# Side-chain swaps in a nanobody against a BolA/IbaG family protein

The target is a BolA/IbaG family iron-sulfur metabolism protein from Gammaproteobacteria.

Target sequence: MKTQEIKSVIETSLSTDFVAVESADEVHFYVTVVSTVFEGVPMIKQHKMIKSLFSEAIENESIHAMSLKTYTPEKWRDLSS

Starting nanobody, numbered sequentially along the chain: QVQLVESGGGLVQPGGSLRLSCAASGFTLEYYPMYWVRQAPGKGPEWLSHMLAFSNVGKYTDSVKGRFTISRDNAKNTLYLQMNSLKPDDTAVYYCVAVRPLYGRTEYWGQGTQVTVSS

Computed backbone of the complex, before any changes:
Amino acid sequence: MKTQEIKSVIETSLSTDFVAVESADEVHFYVTVVSTVFEGVPMIKQHKMIKSLFSEAIENESIHAMSLKTYTPEKWRDLSS
Amino acid sequence: QVQLVESGGGLVQPGGSLRLSCAASGFTLEYYPMYWVRQAPGKGPEWLSHMLAFSNVGKYTDSVKGRFTISRDNAKNTLYLQMNSLKPDDTAVYYCVAVRPLYGRTEYWGQGTQVTVSS
């Protein structure tokens, strides 16, 4: 899959403040998502929410691995202060 | 197998109310952008309202804003449209649509439910 395709799926599926997707080989992806949907949600569930958008692509091996960093907007701002 | 089944349509007088339901099976509603779409006789489809994945915030077109309310019950895997202050112009077949943006855009449509607003 392409990095822009991954980014577009995330941005069209849920409300986001920031999305970044990087990959050197187009099968292993490094994904950052900032969204209010993560408020009050444990990190493991936040990652499950994002992976669920790609279940078919993971099952058919178009995505071999997705390394996720997920943040609320508040946590994201704190990191860049 | 993905299925969407709308219900709750019928005949109602102007100013009346109806609640439409959309029961989903084969997928988790909360994980998909969900839409209500209507098609009146002689008109193209109108995408009225939506709720994005994991959100409880509804969005609406101007023609229904303030009169219609979209909601989702995740425990029942069901989407709702509460329709108040109905007008003859609201007469249409109403569809529940799930959008899967992966690999382009895939739309899963229900069979629709008829709403008729008439004296």

All structures and effects on binding described here are computational predictions, not measurements.

## 1. Y103F

With Y103F in place, the target is predicted to be engaged better than by the starting design. In the binder's CDR3, tyrosine rests against target A57 and hydrogen-bonds to N60 and S62. Phenylalanine gives up those bonds but lies against both E56 and A57, suggesting that nonpolar contact with this helix is worth more than the hydroxyl. This variant becomes the parent, the design on which further swaps are made.

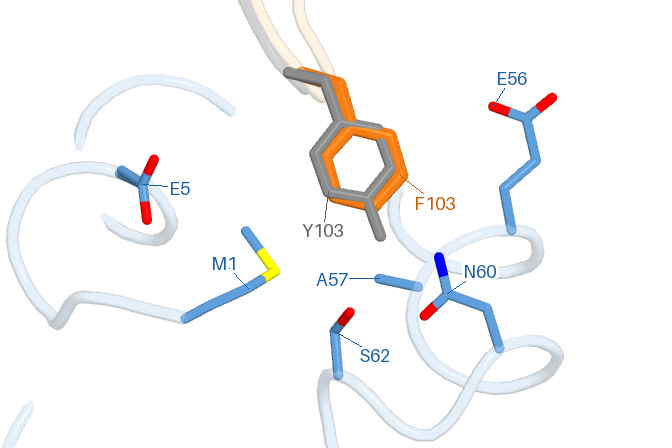
Y103F near target E56, A57, N60 and S62, with the old side chain in gray, the new one in orange and target residues in blue. These views use one predicted model apiece and draw its polar contacts as dashes; a bond that most other predictions lack is treated as absent in the text.

## 2. P33V + F54V

Against the parent, P33V + F54V is predicted to give a far poorer binder. In the parent, CDR1 P33 touches target S13, and CDR2 F54 covers target L14, V37 and M49. The variant has no reliable bound structure. Valine may be too short for that hydrophobic patch, though either swap could be responsible. Neither is kept.

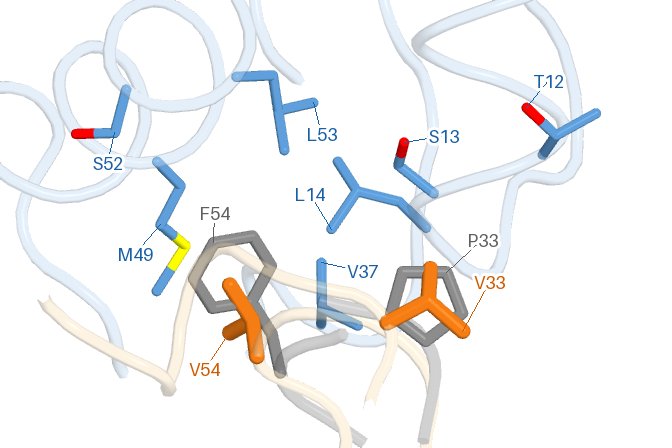
P33V and F54V with target S13, L14, V37 and M49.

## 3. F54Y

F54Y is predicted to destabilize the complex. The binder's new tyrosine still covers target L14, V37 and M49 and adds a hydrogen bond to S52, but binder P101 loses contact with target T12. The extra bond may not repay the cost of placing a hydroxyl beside a nonpolar patch. The parent stays.

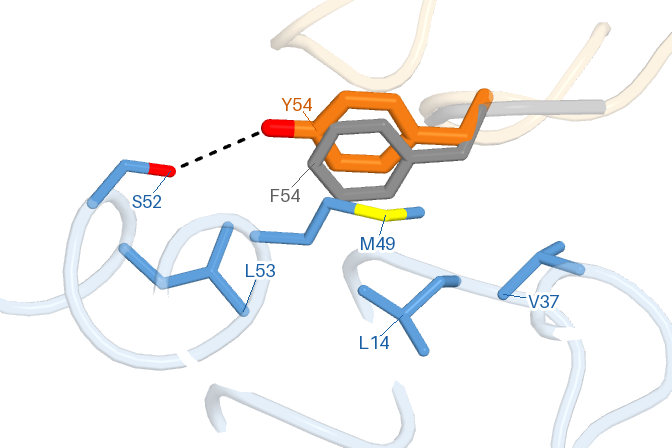
F54Y beside target L14, V37, M49 and S52.

## 4. P33S + A53M + F103M

Swapping in P33S + A53M + F103M is expected to make a much weaker binder. The parent's P33 meets target S13, its A53 forms a backbone-to-backbone hydrogen bond with the same serine, and its F103 lies on target E56 and A57. The variant cannot be placed with confidence. Methionine might crowd the close backbone approach at 53, but the swaps cannot be separated, and all are dropped.

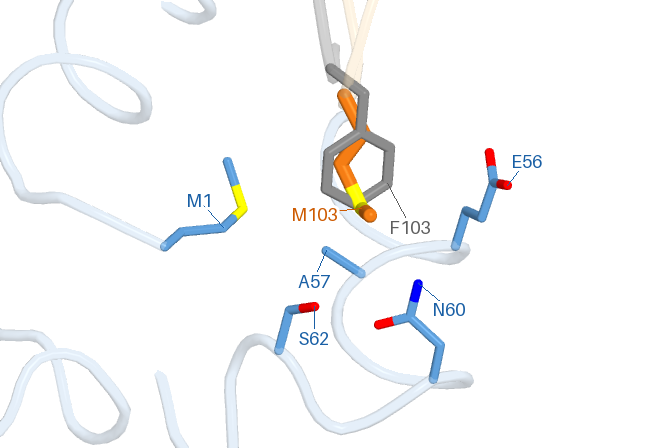
F103M near target M1, E56 and A57.

## 5. V57T

V57T has essentially no predicted effect on binding. Neither valine nor threonine at this CDR2 position makes lasting contact with the target, which probably explains the indifference. Binder P101 loses its contact with target T12 at no evident cost. The parent is retained.

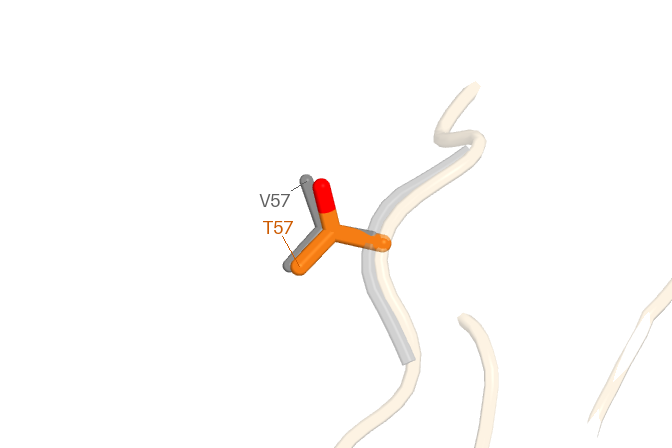
V57T, with no target residue close enough to be drawn.

## 6. Y31F + F103Y

After Y31F + F103Y, the predicted affinity is lower. In CDR1, either ring at 31 leans on target S52. The restored tyrosine at 103 touches target A57 and hydrogen-bonds to N60, but gives up E56. Because this undoes the favorable swap of variant 1, it is the likelier cause, although Y31F is not isolated here. The pair is discarded.

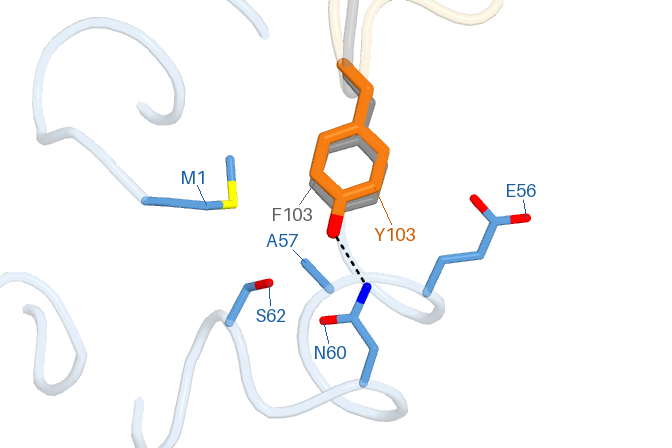
F103Y near target E56, A57 and N60.

## 7. R100H + L102V + F103H

With R100H + L102V + F103H in place, the target is predicted to be engaged far worse than by the parent. The parent's R100 forms a salt bridge with target E56, its L102 nestles among target M1, V9, F54 and A57, and its F103 covers E56 and A57. No dependable complex emerges for the variant. Losing a positive charge and hydrophobic bulk together plausibly strips CDR3 of its grip. The parent stands.

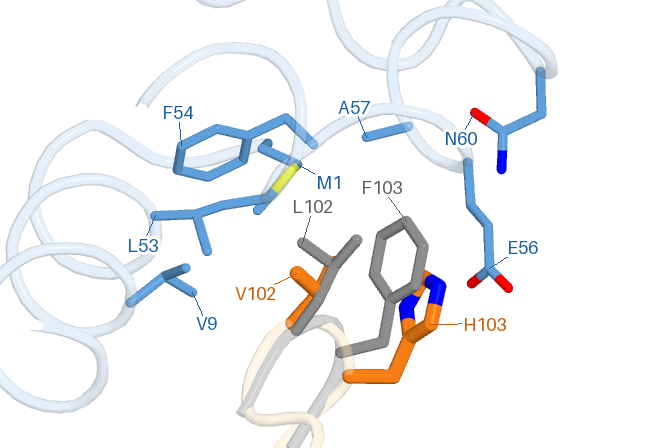
L102V and F103H with target M1, V9, F54, E56 and A57.

## 8. A53G + F54Y + L102I

Relative to the parent, A53G + F54Y + L102I is predicted to bind far more poorly, and its position on the target is uncertain. F54Y was already unfavorable alone. In addition, glycine may loosen the binder backbone that bonds to target S13, and isoleucine, branched nearer the backbone than leucine, may fit less well against target V9 and F54. None is carried forward.

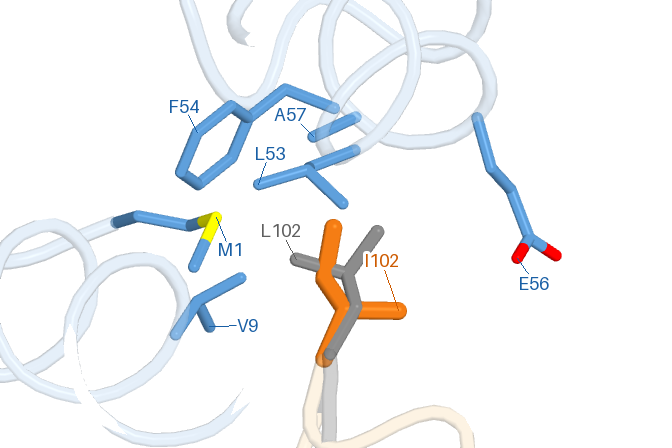
L102I among target M1, V9, F54 and A57.

## 9. Y31H + P33T + P101L

The predicted outcome of Y31H + P33T + P101L is a less stable complex. Binder H31 keeps the contact with target S52. However, T33 only grazes target T12 and S13, whereas proline sat against S13, and L101 retains target T12 but loses V9. Thinner contact along this helix could account for the decline, though no single swap can be blamed. The parent is unchanged.

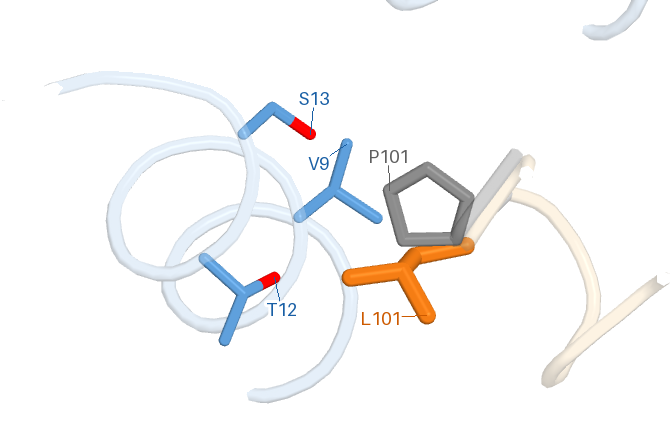
P101L beside target V9, T12 and S13.

## 10. F54L + V57T + P101H

Swapping in F54L + V57T + P101H is expected to make a stronger binder. Binder L54 keeps target V37 and M49 and exchanges L14 for F38, H101 holds target T12 without V9, and T57 makes no steady contact.

CDR1 also changes partners. Binder E30 gains a salt bridge with target K45, Y31 moves from target S52 to M49, and Y32 hydrogen-bonds to the backbone of target S52. Leucine may let the binder settle differently on the hydrophobic patch, but P101H could contribute too; V57T was neutral alone. All three swaps enter the new parent.

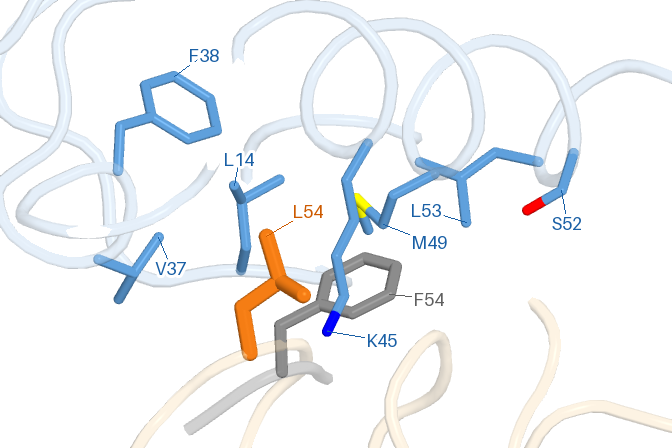
F54L with target L14, V37, F38 and M49.

## 11. L52Y

L52Y greatly weakens predicted binding. The CDR2 leucine touches target L14, and tyrosine extends this contact to S15 in the same loop. Meanwhile, binder R100 loses its hydrogen bonds to the backbone of target S52 and L53. The larger ring may shift the binder enough to disturb CDR3, so a local gain in contact could carry a distant cost. Leucine is kept.

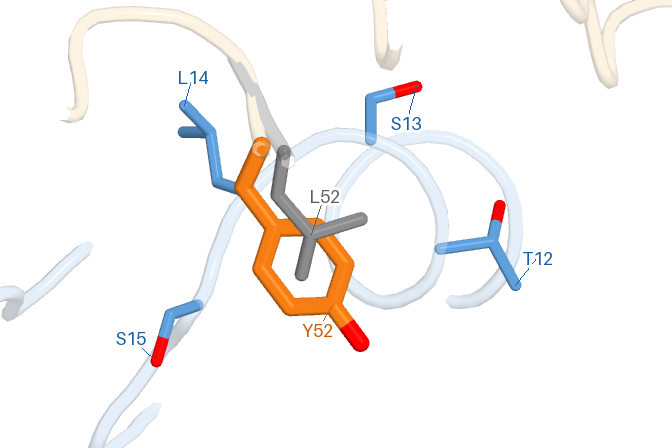
L52Y beside target L14 and S15.

## 12. A53H

After A53H, the predicted affinity is far lower. In the parent, alanine pairs its backbone with that of target S13 and tucks against L14 and M49. With histidine, no trustworthy bound arrangement is found. This single swap suggests that the space suits a small side chain, and that a ring obstructs the approach needed for the backbone bond. Alanine stays.

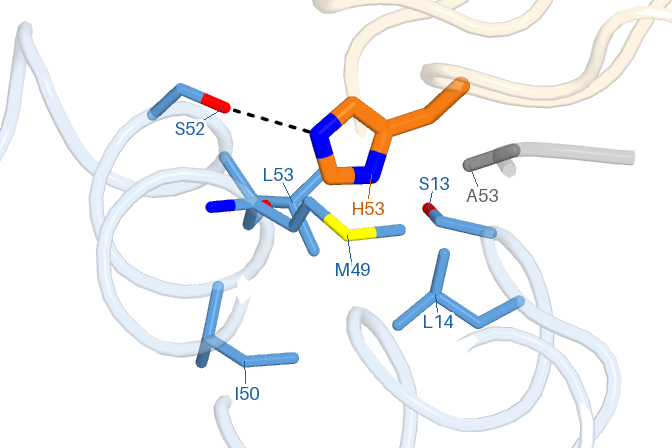
A53H among target S13, L14 and M49.

## 13. L52R + A53L + H101M

With L52R + A53L + H101M in place, the target is predicted to be engaged much worse, with no well-defined complex. Arginine puts a charge where the binder met target L14, leucine enlarges the side chain beside target S13, and methionine replaces the ring on target T12. The result fits the apparent crowding at 52 and 53 in variants 11 and 12, without isolating a cause. The swaps are dropped.

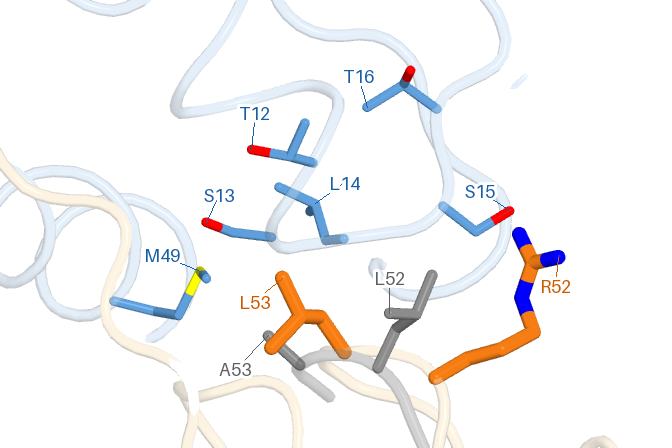
A53L and L52R, laid onto the parent's pose, near target S13, L14, S15 and M49.

## 14. Y31F

Against the parent, Y31F is predicted to give a better binder. The binder's tyrosine lies against target K45 and M49, and phenylalanine keeps both while also reaching K48. The methionine and the aliphatic stems of the lysines probably suit a wholly nonpolar ring. In variant 6, this ring faced target S52 instead and was accompanied by F103Y. This variant becomes the parent.

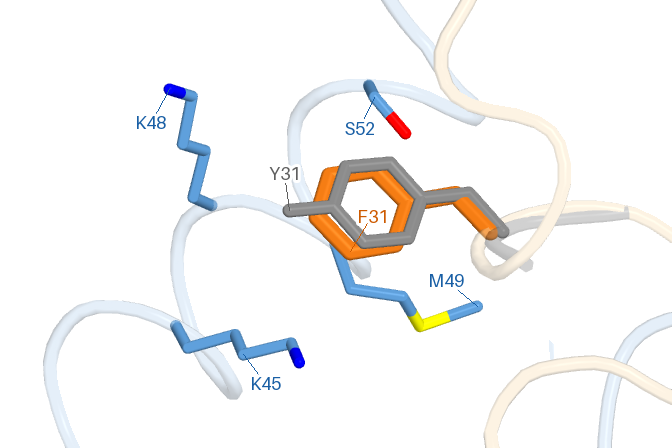
Y31F against target K45, K48 and M49.

## 15. S55D + R100K + F103L

S55D + R100K + F103L is predicted to destabilize the complex. Binder D55 presses on target V37, which serine only brushed, and K100 preserves the salt bridge with target E56. L103 loses the steady hold that phenylalanine has on target M1 and A57, and binder Y32 loses a hydrogen bond to target S52. The missing ring or a charge beside valine could each be costly; keeping the salt bridge is not enough. The parent remains.

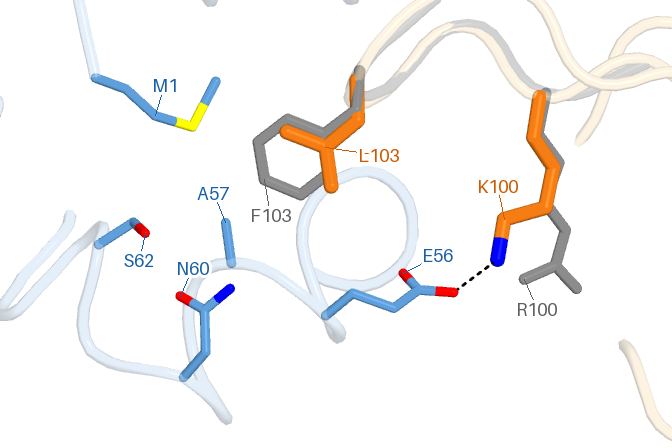
R100K and F103L near target M1, E56 and A57.

## 16. Y32N + P33D

Swapping in Y32N + P33D is expected to make a far weaker binder, with no credible placement on the target. The parent's Y32 hydrogen-bonds to target S52 and touches L53, while its P33 rests on target S13. Aspartate removes proline's backbone constraint and brings a charge to that contact. Every variant replacing P33 has fared worse, which casts suspicion on P33D, but it is not isolated. Both swaps are discarded.

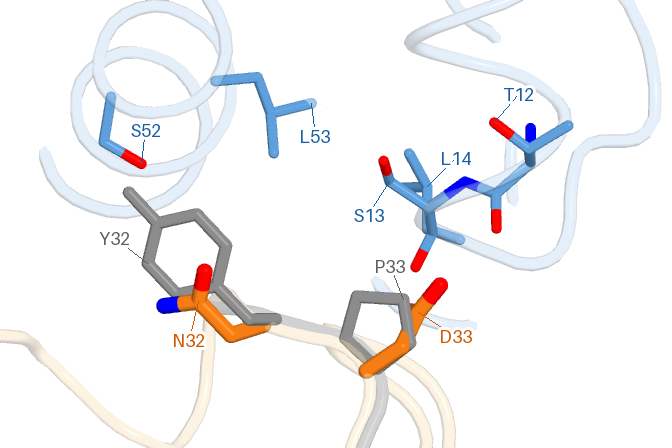
Y32N and P33D, laid onto the parent's pose, near target S13, S52 and L53.

## 17. F31Y + L54K + S55L

F31Y + L54K + S55L sharply weakens predicted binding and leaves the bound structure unresolved. F31Y reverses the gain of variant 14, and S55L adds bulk near target V37. L54K puts a charge where leucine meets target V37, F38 and M49, which is probably costly on so nonpolar a surface. Their separate effects are unknown, and the parent is kept.

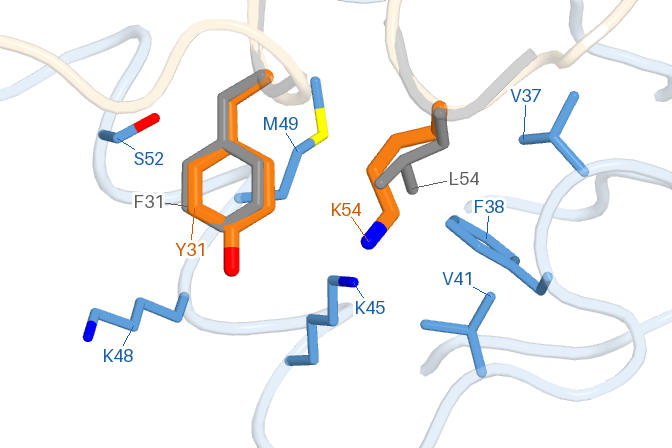
F31Y and L54K, laid onto the parent's pose, with target V37, F38, K45, K48 and M49.

## 18. F31M + Y32W + L102F

After F31M + Y32W + L102F, the predicted affinity is much lower. Methionine replaces the binder's ring on target K45, K48 and M49. Tryptophan enlarges the residue beside target S52 and L53, and phenylalanine the one among target M1, F54, E56 and A57. Crowding is plausible, but the variant yields no reliable structure in which to check it. None of the swaps is retained.

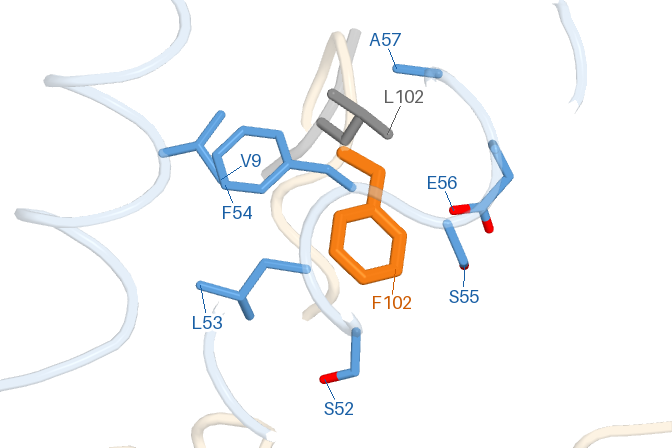
L102F, laid onto the parent's pose, near target F54, E56 and A57.

## 19. Y32S + N56P

With Y32S + N56P in place, the target is predicted to be engaged better than by the parent. Binder S32 gives up tyrosine's hydrogen bonds to target S52 and its contact with L53. Binder position 56 has no lasting contact before or after, and binder A53 loses target L14. These changes do not explain the gain. Proline might stiffen CDR2, or serine relieve crowding, but neither is tested alone. Both are carried forward.

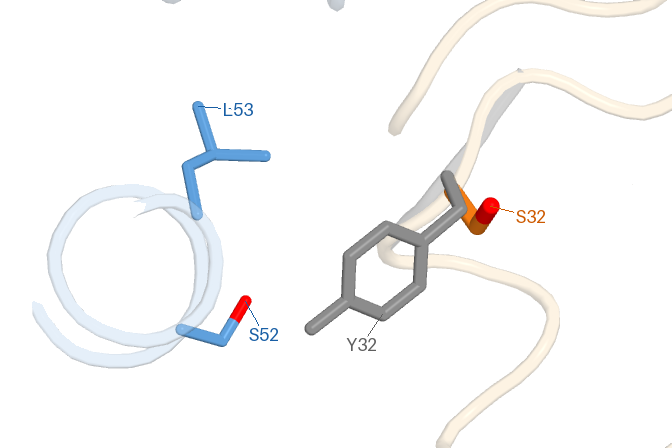
Y32S beside target S52 and L53.

## What the target wants from a binder

The best design is variant 19, which carries Y31F + Y32S + F54L + N56P + V57T + P101H + Y103F. It is predicted to bind far better than the starting nanobody, through a confidently modelled interface.

Final sequence: QVQLVESGGGLVQPGGSLRLSCAASGFTLEFSPMYWVRQAPGKGPEWLSHMLALSPTGKYTDSVKGRFTISRDNAKNTLYLQMNSLKPDDTAVYYCVAVRHLFGRTEYWGQGTQVTVSS

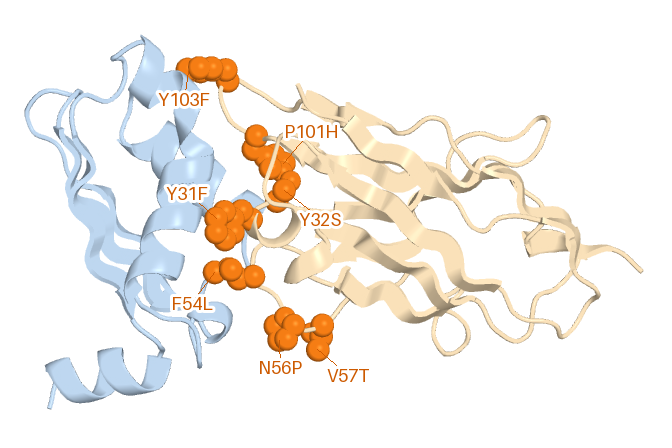
The final complex, with the target in pale blue, the binder in pale orange and side chains that differ from the start as orange spheres.

The predictions favor nonpolar side chains of well-matched size around target M49. Binder position 31 suits phenylalanine against target K45, K48 and M49, with binder E30 nearby to pair with K45. The best designs put leucine at 54, on target V37, F38 and M49. Around target S13 and L14, they keep P33, L52 and a small A53 that permits the backbone hydrogen bond.

In CDR3, the favored arrangement has R100 forming a salt bridge with target E56 and hydrogen bonds to S52, L53 and S55. Binder L102 and F103 cover the surface around target M1, E56 and A57, with L102 also reaching target F54, while H101 rests on target T12. Binder positions 32, 56 and 57 need no steady target contact.

The clearest things to avoid, on the predictions for single swaps, are bulky rings at binder positions 52 and 53 and a hydroxyl on the ring at 31, 54 or 103, even where it offers a hydrogen bond. Replacing P33 or L102, or placing a charge at 54, also appears unfavorable, although that evidence comes only from combined swaps.